User: An arginine flanked by two glutamates sits in the site this nanobody faces on the MAM domain of rabbit zonadhesin. How does the starting design meet it?

Target: PQCVFEDAAHPFCDWLQASEDGGRWAWTDKDMLAQERSLMRESPHTGHHYIYLEADKFSRPGQSVRLVSRPFCAPGDVCVEFSYHMYGLGEGTTLQFLLGSPAGSTPVSLWNRVGSQSPDWLNASVTIPSGHQQPMQLVFEAIRGSNTAFVVAMSFILINHGTCHV

Starting nanobody: QVQLVETGGGLVQPGGSLRLSCTASGFSVKDDHMNWVRQAPGKGLEWLSSILDLLDITLYADSVKGRFTISRDNAKNTLYLQMNSLQPDDTAVYFCAKRNYFLLGRDSYYWGQGTQVTVSS

Predicted structure:
Amino acid sequence: PQCVFEDAAHPFCDWLQASEDGGRWAWTDKDMLAQERSLMRESPHTGHHYIYLEADKFSRPGQSVRLVSRPFCAPGDVCVEFSYHMYGLGEGTTLQFLLGSPAGSTPVSLWNRVGSQSPDWLNASVTIPSGHQQPMQLVFEAIRGSNTAFVVAMSFILINHGTCHV
Amino acid sequence: QVQLVETGGGLVQPGGSLRLSCTASGFSVKDDHMNWVRQAPGKGLEWLSSILDLLDITLYADSVKGRFTISRDNAKNTLYLQMNSLQPDDTAVYFCAKRNYFLLGRDSYYWGQGTQVTVSS
């Protein structure tokens, strides 16, 4: 279920969005957004596009949007790598990586960041251990904080067999 | 079954304080995104505050920030709303709400019966 967010015909590949309200992940060309945004300090390190949280479309703080992979199975450990950008003033703005399933159980948080991290893009990697007997779904959830003057963005999601490097 | 019971409402003079309680059963308040909302007479629901399951992050509507404080006591499975500097336009029925998370759909909420707060001289 990898996605580098570069295909204009399928900007989110086969990932699905769900939200509590009108907020969503939006897709854009990095040159276009750089002209319109005072908070974006640096373009993604790879590619020409990224997705970002349209936080101003939420009616209140604490509302969230999810980007959810199609269900898949893996026989062994899986390494999930992604790039993200979190910068600005919004208290409580959150990005989470969670593991869910089609069976509808509550997703388990595997990784999270709260608040401003860096004026630069960062990478993260998370190993999902083997042993899941049911299909799993990967979830990236952004939560709107107190102020919409905050960039939450992602530029790729990569998935490889095996553990992430130490 | 999920149940939420609000208590602590009443009549208070302007400038006064009240603490509302919401006792939960059928789930743990520490594991959920919990909310306070209110409904003034003839008005729609107004979200006031949330406490998130992630690091107990608290969020407030601008109308109550600095006057209201959300908290929870996990041992008592109870959510609280401390309300200070109450004014007549705070008069409403106050509800606590538990988010019912849907991975691929719009979330829904479980609600309590509410507790009346009346602020008048």

Advisor: All structures and binding outcomes here are computed predictions, with no experimental measurement behind them. Numbering runs sequentially along each chain, not by an antibody scheme. The binder's CDR3 holds target Arg66 through backbone hydrogen bonds and a salt bridge from Asp107, while CDR2 lays aliphatic side chains over target Pro61, Val114 and Ile143.

User: The first trial is Phe102→Thr/Leu104→Gly. What happens?

Advisor: Phe102 hydrogen-bonds to target Arg66 through its backbone, and Leu104 rests on target Leu16 and Val68. The predicted loss is large, with no reliable pose. Glycine probably forfeits a hydrophobic anchor, though neither change is tested alone.

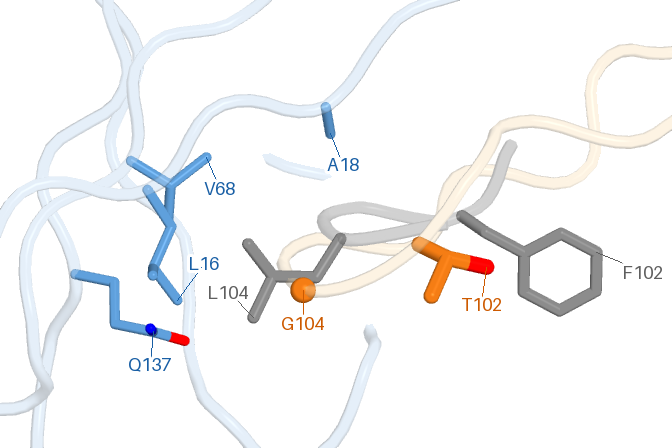
Leu104→Gly and Phe102→Thr near target Leu16 and Val68, with old side chains gray, new ones orange and target residues blue. The close-ups each come from a single predicted structure, whose polar contacts are dashed; the description keeps to bonds found in a majority of the models.

User: What about Leu54→Asn/Tyr101→Phe on the starting design?

Advisor: Leu54 touches target Thr94, Gln96, Asn112 and Val114; Tyr101 lies against target Arg66 and Pro107 and hydrogen-bonds to Glu141. Predicted binding is stronger, making this the current lead. Asn54 has no stable contact, Phe101 keeps the ring packing, and binder Arg99 gains a salt bridge to target Glu141. That pairing may outweigh lost contacts, including binder Leu103's backbone bond to target Arg66.

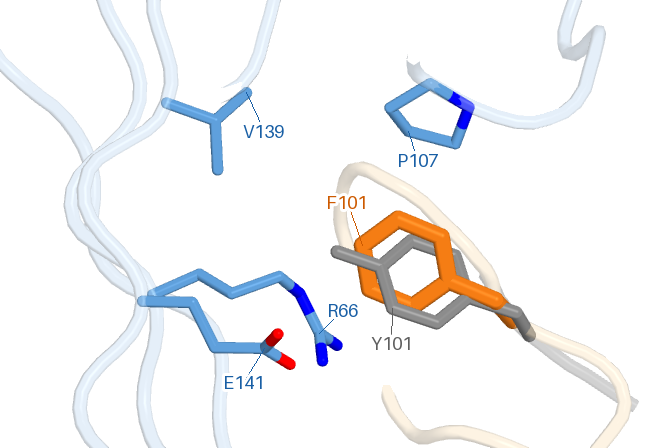
Tyr101→Phe beside target Arg66, Pro107 and Glu141.

User: And Ile57→His?

Advisor: Ile57, in CDR2, sits against target Val114. The variant is predicted to bind far worse and cannot be placed confidently. A polar ring probably suits this aliphatic contact poorly.

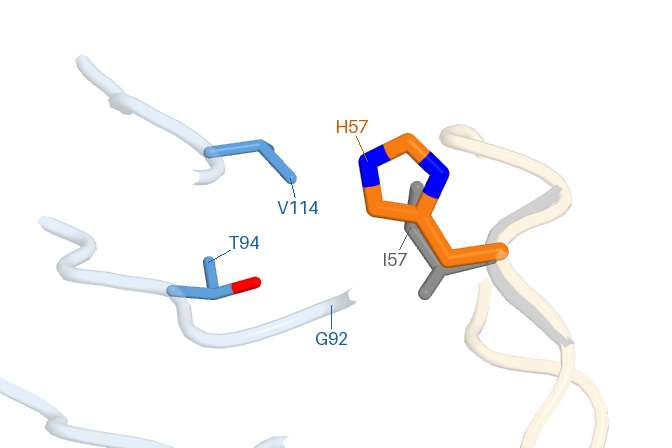
Ile57→His, overlaid on the earlier pose, near target Gly92, Thr94 and Val114.

User: How does Leu59→Tyr/Asp107→Lys fare?

Advisor: Leu59 covers target Pro61 and Gly145, while Asp107 pairs with target Arg66 despite sitting near Glu20. The result is a predicted loss. Tyr59 hydrogen-bonds to the target backbone at Gly92, and Lys107 does so at Ser19 and Glu20. These and other new contacts may not repay the broken salt bridge.

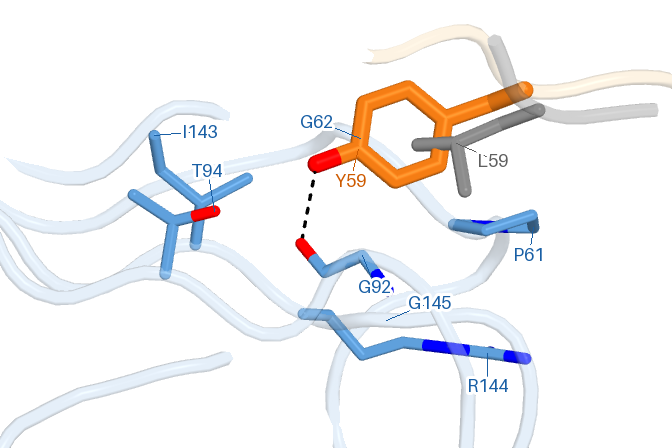
Leu59→Tyr beside target Pro61, Gly62 and Gly92.

User: What does Arg99→Tyr do?

Advisor: Arg99, in CDR3, bridges to target Glu141 close to the like-charged Arg66. Predicted binding is much weaker, and no dependable pose emerges. Tyrosine cannot form that salt bridge, which likely matters more than any repulsion relieved.

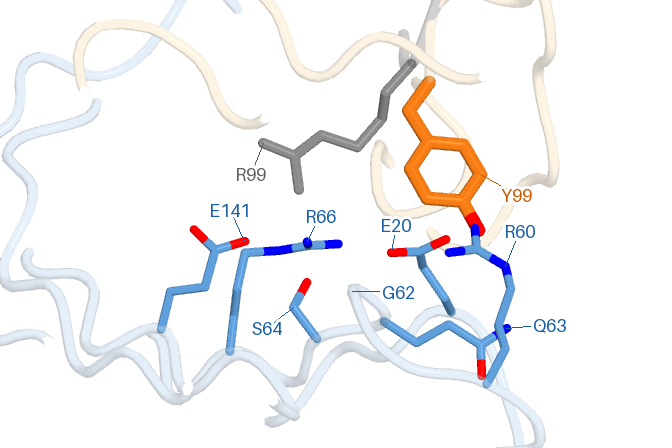
Arg99→Tyr, overlaid on the earlier pose, among target Glu20, Arg66 and Glu141.

User: And Ile57→Pro/Phe101→Ile?

Advisor: Ile57 contacts target Val114, and Phe101 meets target Arg66 and Pro107. The predicted loss is large, leaving the pose uncertain. Proline may distort CDR2, or isoleucine may be a poor substitute for a flat ring against arginine.

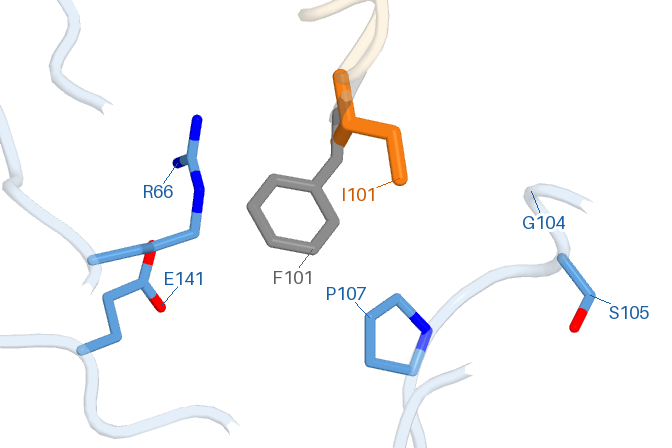
Phe101→Ile, overlaid on the earlier pose, near target Arg66 and Pro107.

User: What comes of Phe101→Gly/Arg106→Ala?

Advisor: Phe101 leans on target Arg66 and Pro107, whereas Arg106 only grazes target Ser19 and Glu20. This variant is predicted to bind worse. Gly101 hardly reaches the target, Ala106 makes no lasting contact, and binder Asp107 loses its bridge to target Arg66. Removing the ring plausibly loosens CDR3's hold, although either change could contribute.

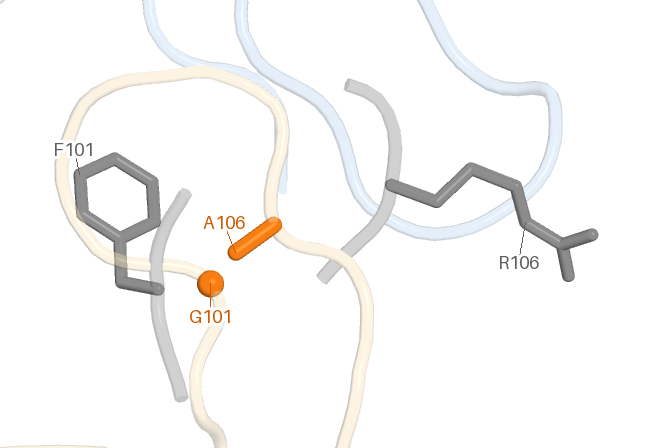
Phe101→Gly/Arg106→Ala, with the old binder overlaid on the new pose and no target residue near enough to draw.

User: How about His33→Tyr/Leu103→Tyr?

Advisor: His33, in CDR1, touches target Ile143, and Leu103 lies on target Val68 and Gln137. Predicted binding is far weaker, without a trustworthy pose. One or both tyrosines may be too bulky.

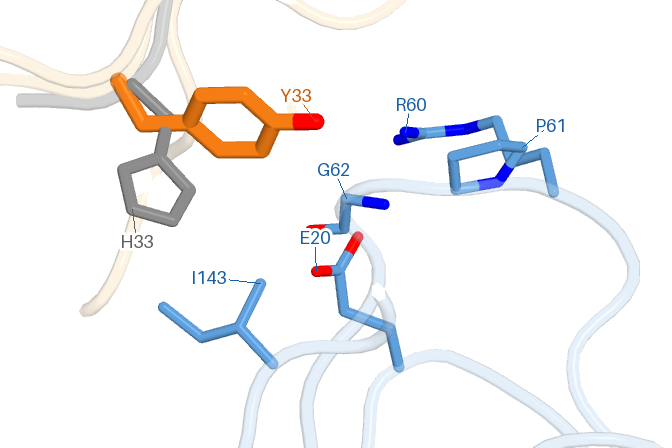
His33→Tyr, overlaid on the earlier pose, near target Arg60, Pro61 and Ile143.

User: What happens with Ile57→Val?

Advisor: Ile57 rests on target Val114. Trimming one carbon brings a predicted gain, and Val57 joins the current lead. It keeps that contact and adds target Gly92, perhaps because a smaller branched side chain lets CDR2 settle closer.

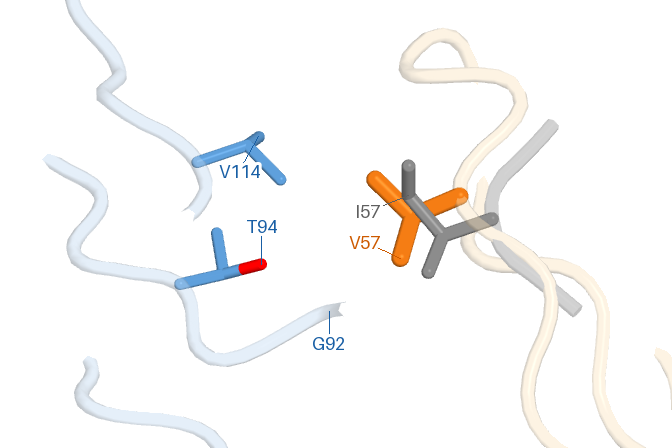
Ile57→Val beside target Gly92, Thr94 and Val114.

User: And Asn35→Tyr/Arg99→Lys?

Advisor: Asn35 brushes target Arg60, and Arg99 pairs with target Glu141. A large predicted loss follows. Tyr35 adds little contact, Lys99 pairs with target Glu20 instead, and binder Gly105 loses its backbone bond to target Arg66. Positive charge alone may be insufficient at position 99, though the tyrosine could also be responsible.

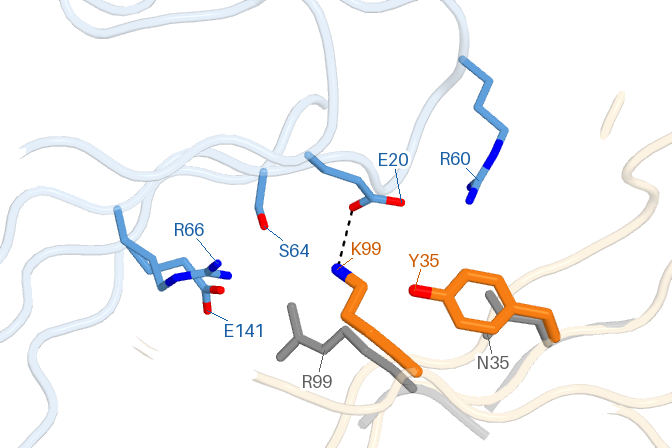
Arg99→Lys and Asn35→Tyr near target Glu20, Arg60, Arg66 and Glu141.

User: What about Asp53→Met/Arg99→Ser?

Advisor: Asp53 skims target Gln96, while Arg99 holds target Glu141. The pair is predicted to bind far worse, with no convincing placement. Serine lacks arginine's charge and reach, a likely cause given the other replacements there.

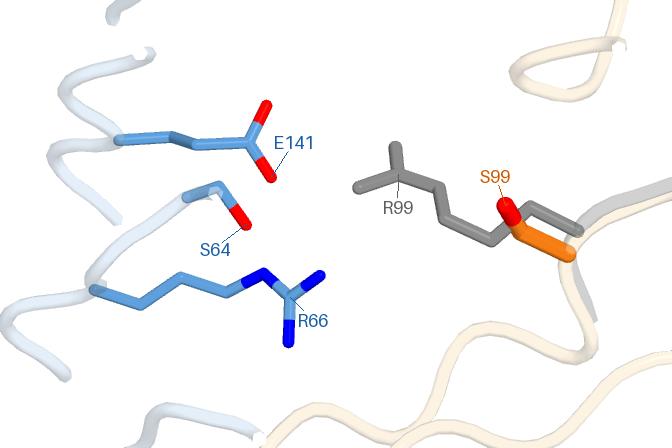
Arg99→Ser near target Ser64, Arg66 and Glu141.

User: How does Asp32→Asn/Phe101→Tyr compare?

Advisor: Asp32 has no regular target partner; Phe101 lies against target Arg66 and Pro107. Predicted binding is about the same, so the current lead stays. Asn32 remains unengaged, and Tyr101 keeps the packing while hydrogen-bonding to target Arg66. Either aromatic ring seems acceptable.

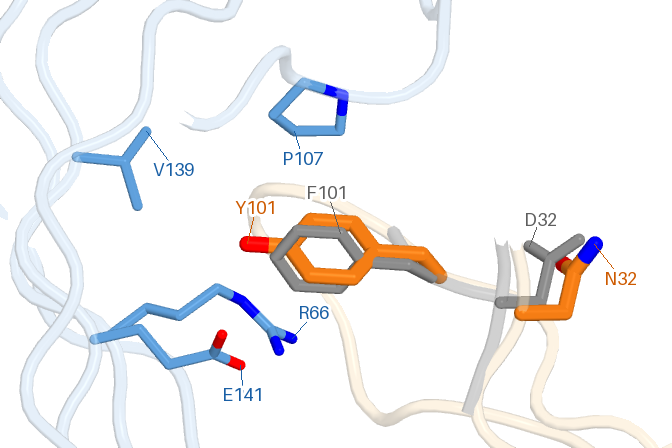
Phe101→Tyr and Asp32→Asn, with target Arg66, Pro107 and Glu141.

User: And Asp53→Gly/Leu104→Phe?

Advisor: Asp53 just reaches target Gln96, and Leu104 covers target Leu16 and Val68. Predicted binding is essentially unchanged, and neither change is kept. Phe104 covers the same patch, which apparently accepts either large hydrophobic side chain.

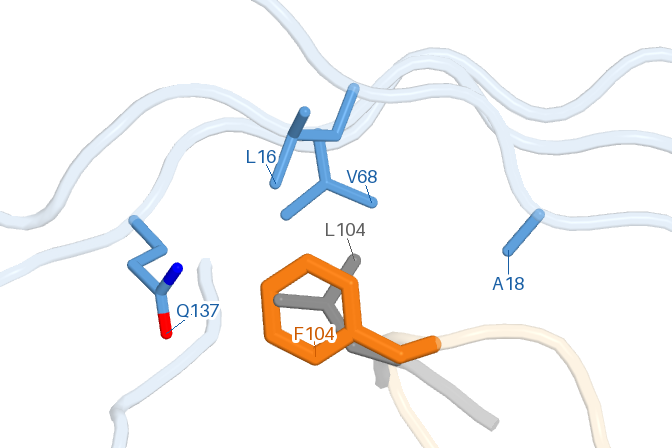
Leu104→Phe against target Leu16 and Val68.

User: What does Leu52→Tyr/Asp107→Tyr do?

Advisor: Leu52 sits on target Ile143, and Asp107 bridges to target Arg66. Predicted binding is much weaker. Yet Tyr52 hydrogen-bonds to target Gly92 and Thr94, and Tyr107 to target Ser64, Arg66 and Glu141. These contacts do not explain the result; added bulk or the missing charge pair may.

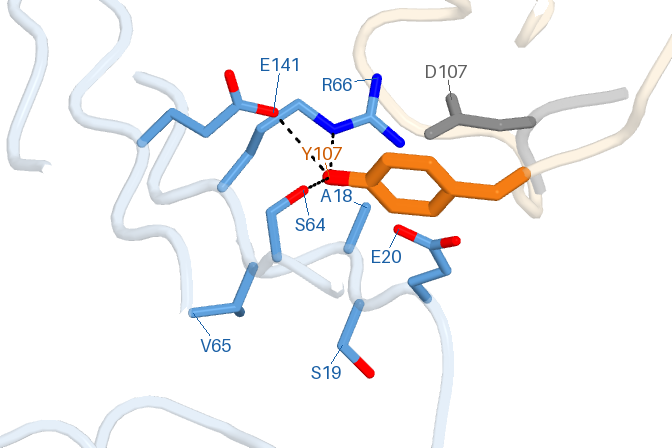
Asp107→Tyr among target Glu20, Ser64, Arg66 and Glu141.

User: How about Leu52→Lys/Gly105→Arg?

Advisor: Leu52 meets target Ile143, and Gly105's backbone bonds to target Arg66. The predicted loss is large, and the pose is unresolved. Lysine puts charge at a hydrophobic contact, while arginine may strain the loop or repel target Arg66.

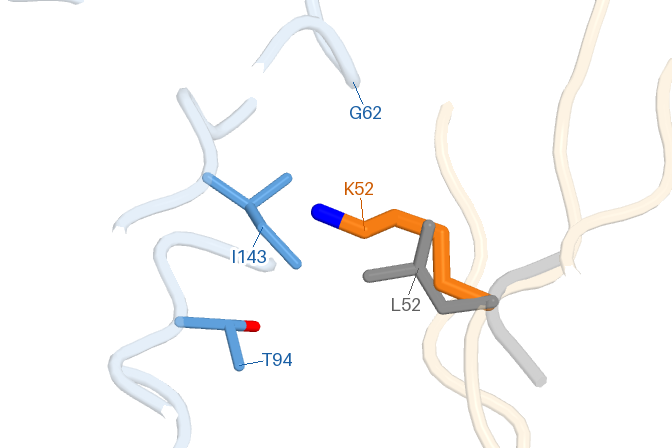
Leu52→Lys, overlaid on the earlier pose, near target Thr94 and Ile143.

User: And Leu55→Thr/Phe102→Gln?

Advisor: Leu55 touches target Gln96 and Asn112, while Phe102 offers target Arg66 its backbone. This variant is predicted to bind better and becomes the current lead. Thr55 contacts target Asn112 and Val114, and Gln102 preserves the backbone bond. Polar side chains may suit these surroundings, but their contributions cannot be separated.

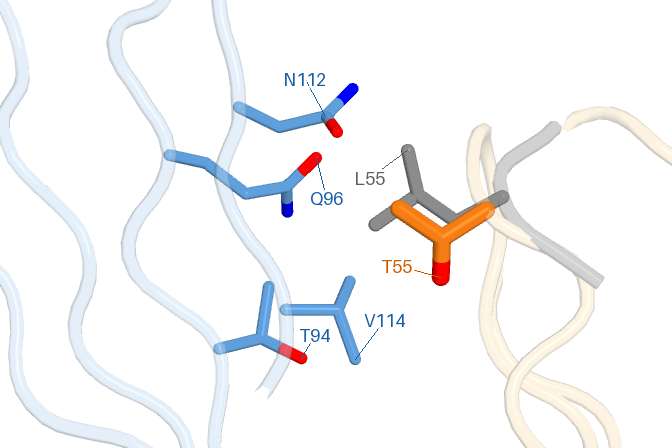
Leu55→Thr near target Gln96, Asn112 and Val114.

User: What comes of Asp32→Asn/Asp53→Gly?

Advisor: Asp32 lacks a stable contact, and Asp53 grazes target Gln96. Together the changes give a predicted gain, and both are kept. Neither new residue adds contact, but binder His33, Asn54 and Arg99 gain polar bonds to target Glu141, Asn112 and Glu20, respectively. Shedding two negative charges may help the loops settle near those glutamates. Each change appeared earlier in a pair with no net effect, so context probably matters.

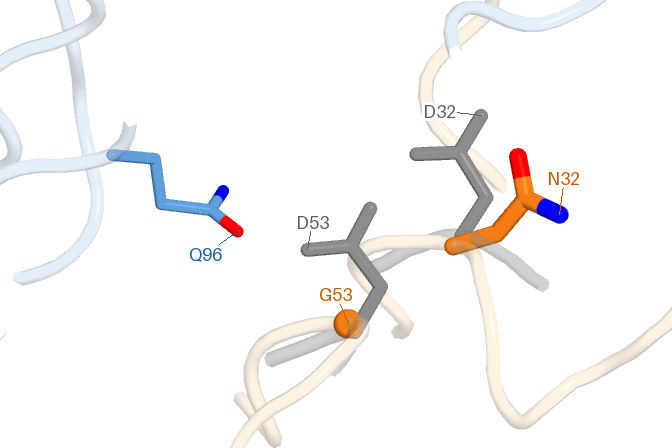
Asp53→Gly and Asp32→Asn, with target Gln96.

User: Which design is best overall?

Advisor: The current lead, carrying Asp32→Asn/Asp53→Gly/Leu54→Asn/Leu55→Thr/Ile57→Val/Tyr101→Phe/Phe102→Gln, is predicted to bind far better than the start, with a confidently modelled interface.

Its sequence: QVQLVETGGGLVQPGGSLRLSCTASGFSVKDNHMNWVRQAPGKGLEWLSSILGNTDVTLYADSVKGRFTISRDNAKNTLYLQMNSLQPDDTAVYFCAKRNFQLLGRDSYYWGQGTQVTVSS

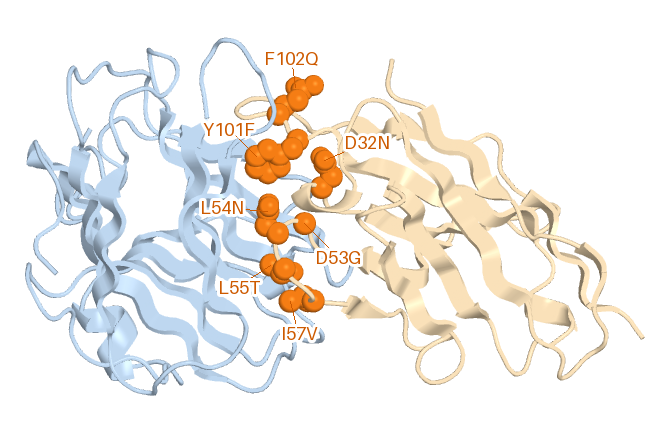
The final complex, with the target pale blue, the binder pale orange and side chains that differ from the start as orange spheres.

User: What does this target want from a binder?

Advisor: The predictions favor a CDR3 that surrounds target Arg66 with an aromatic ring at binder position 101, a backbone hydrogen bond at 102 and aspartate at 107. Binder Arg99 pairs with target Glu20 and Glu141, and a large hydrophobic residue at 104 covers target Leu16 and Val68. Binder Trp47 and Tyr109, never varied, contact target Arg60.

In CDR2, they favor compact aliphatic side chains: Leu52 on target Ile143, Val57 on target Gly92 and Val114, and Leu59 on target Pro61. Small or polar uncharged residues appear to suit binder positions 32 and 53 to 55, though that evidence comes from paired changes.

They argue against replacing binder Arg99 or putting histidine at 57 and, less directly, against stripping the side chains at 101 or 104, giving up the acid at 107, or adding bulk or charge at 52. Extra hydrogen bonds alone do not ensure stronger predicted binding.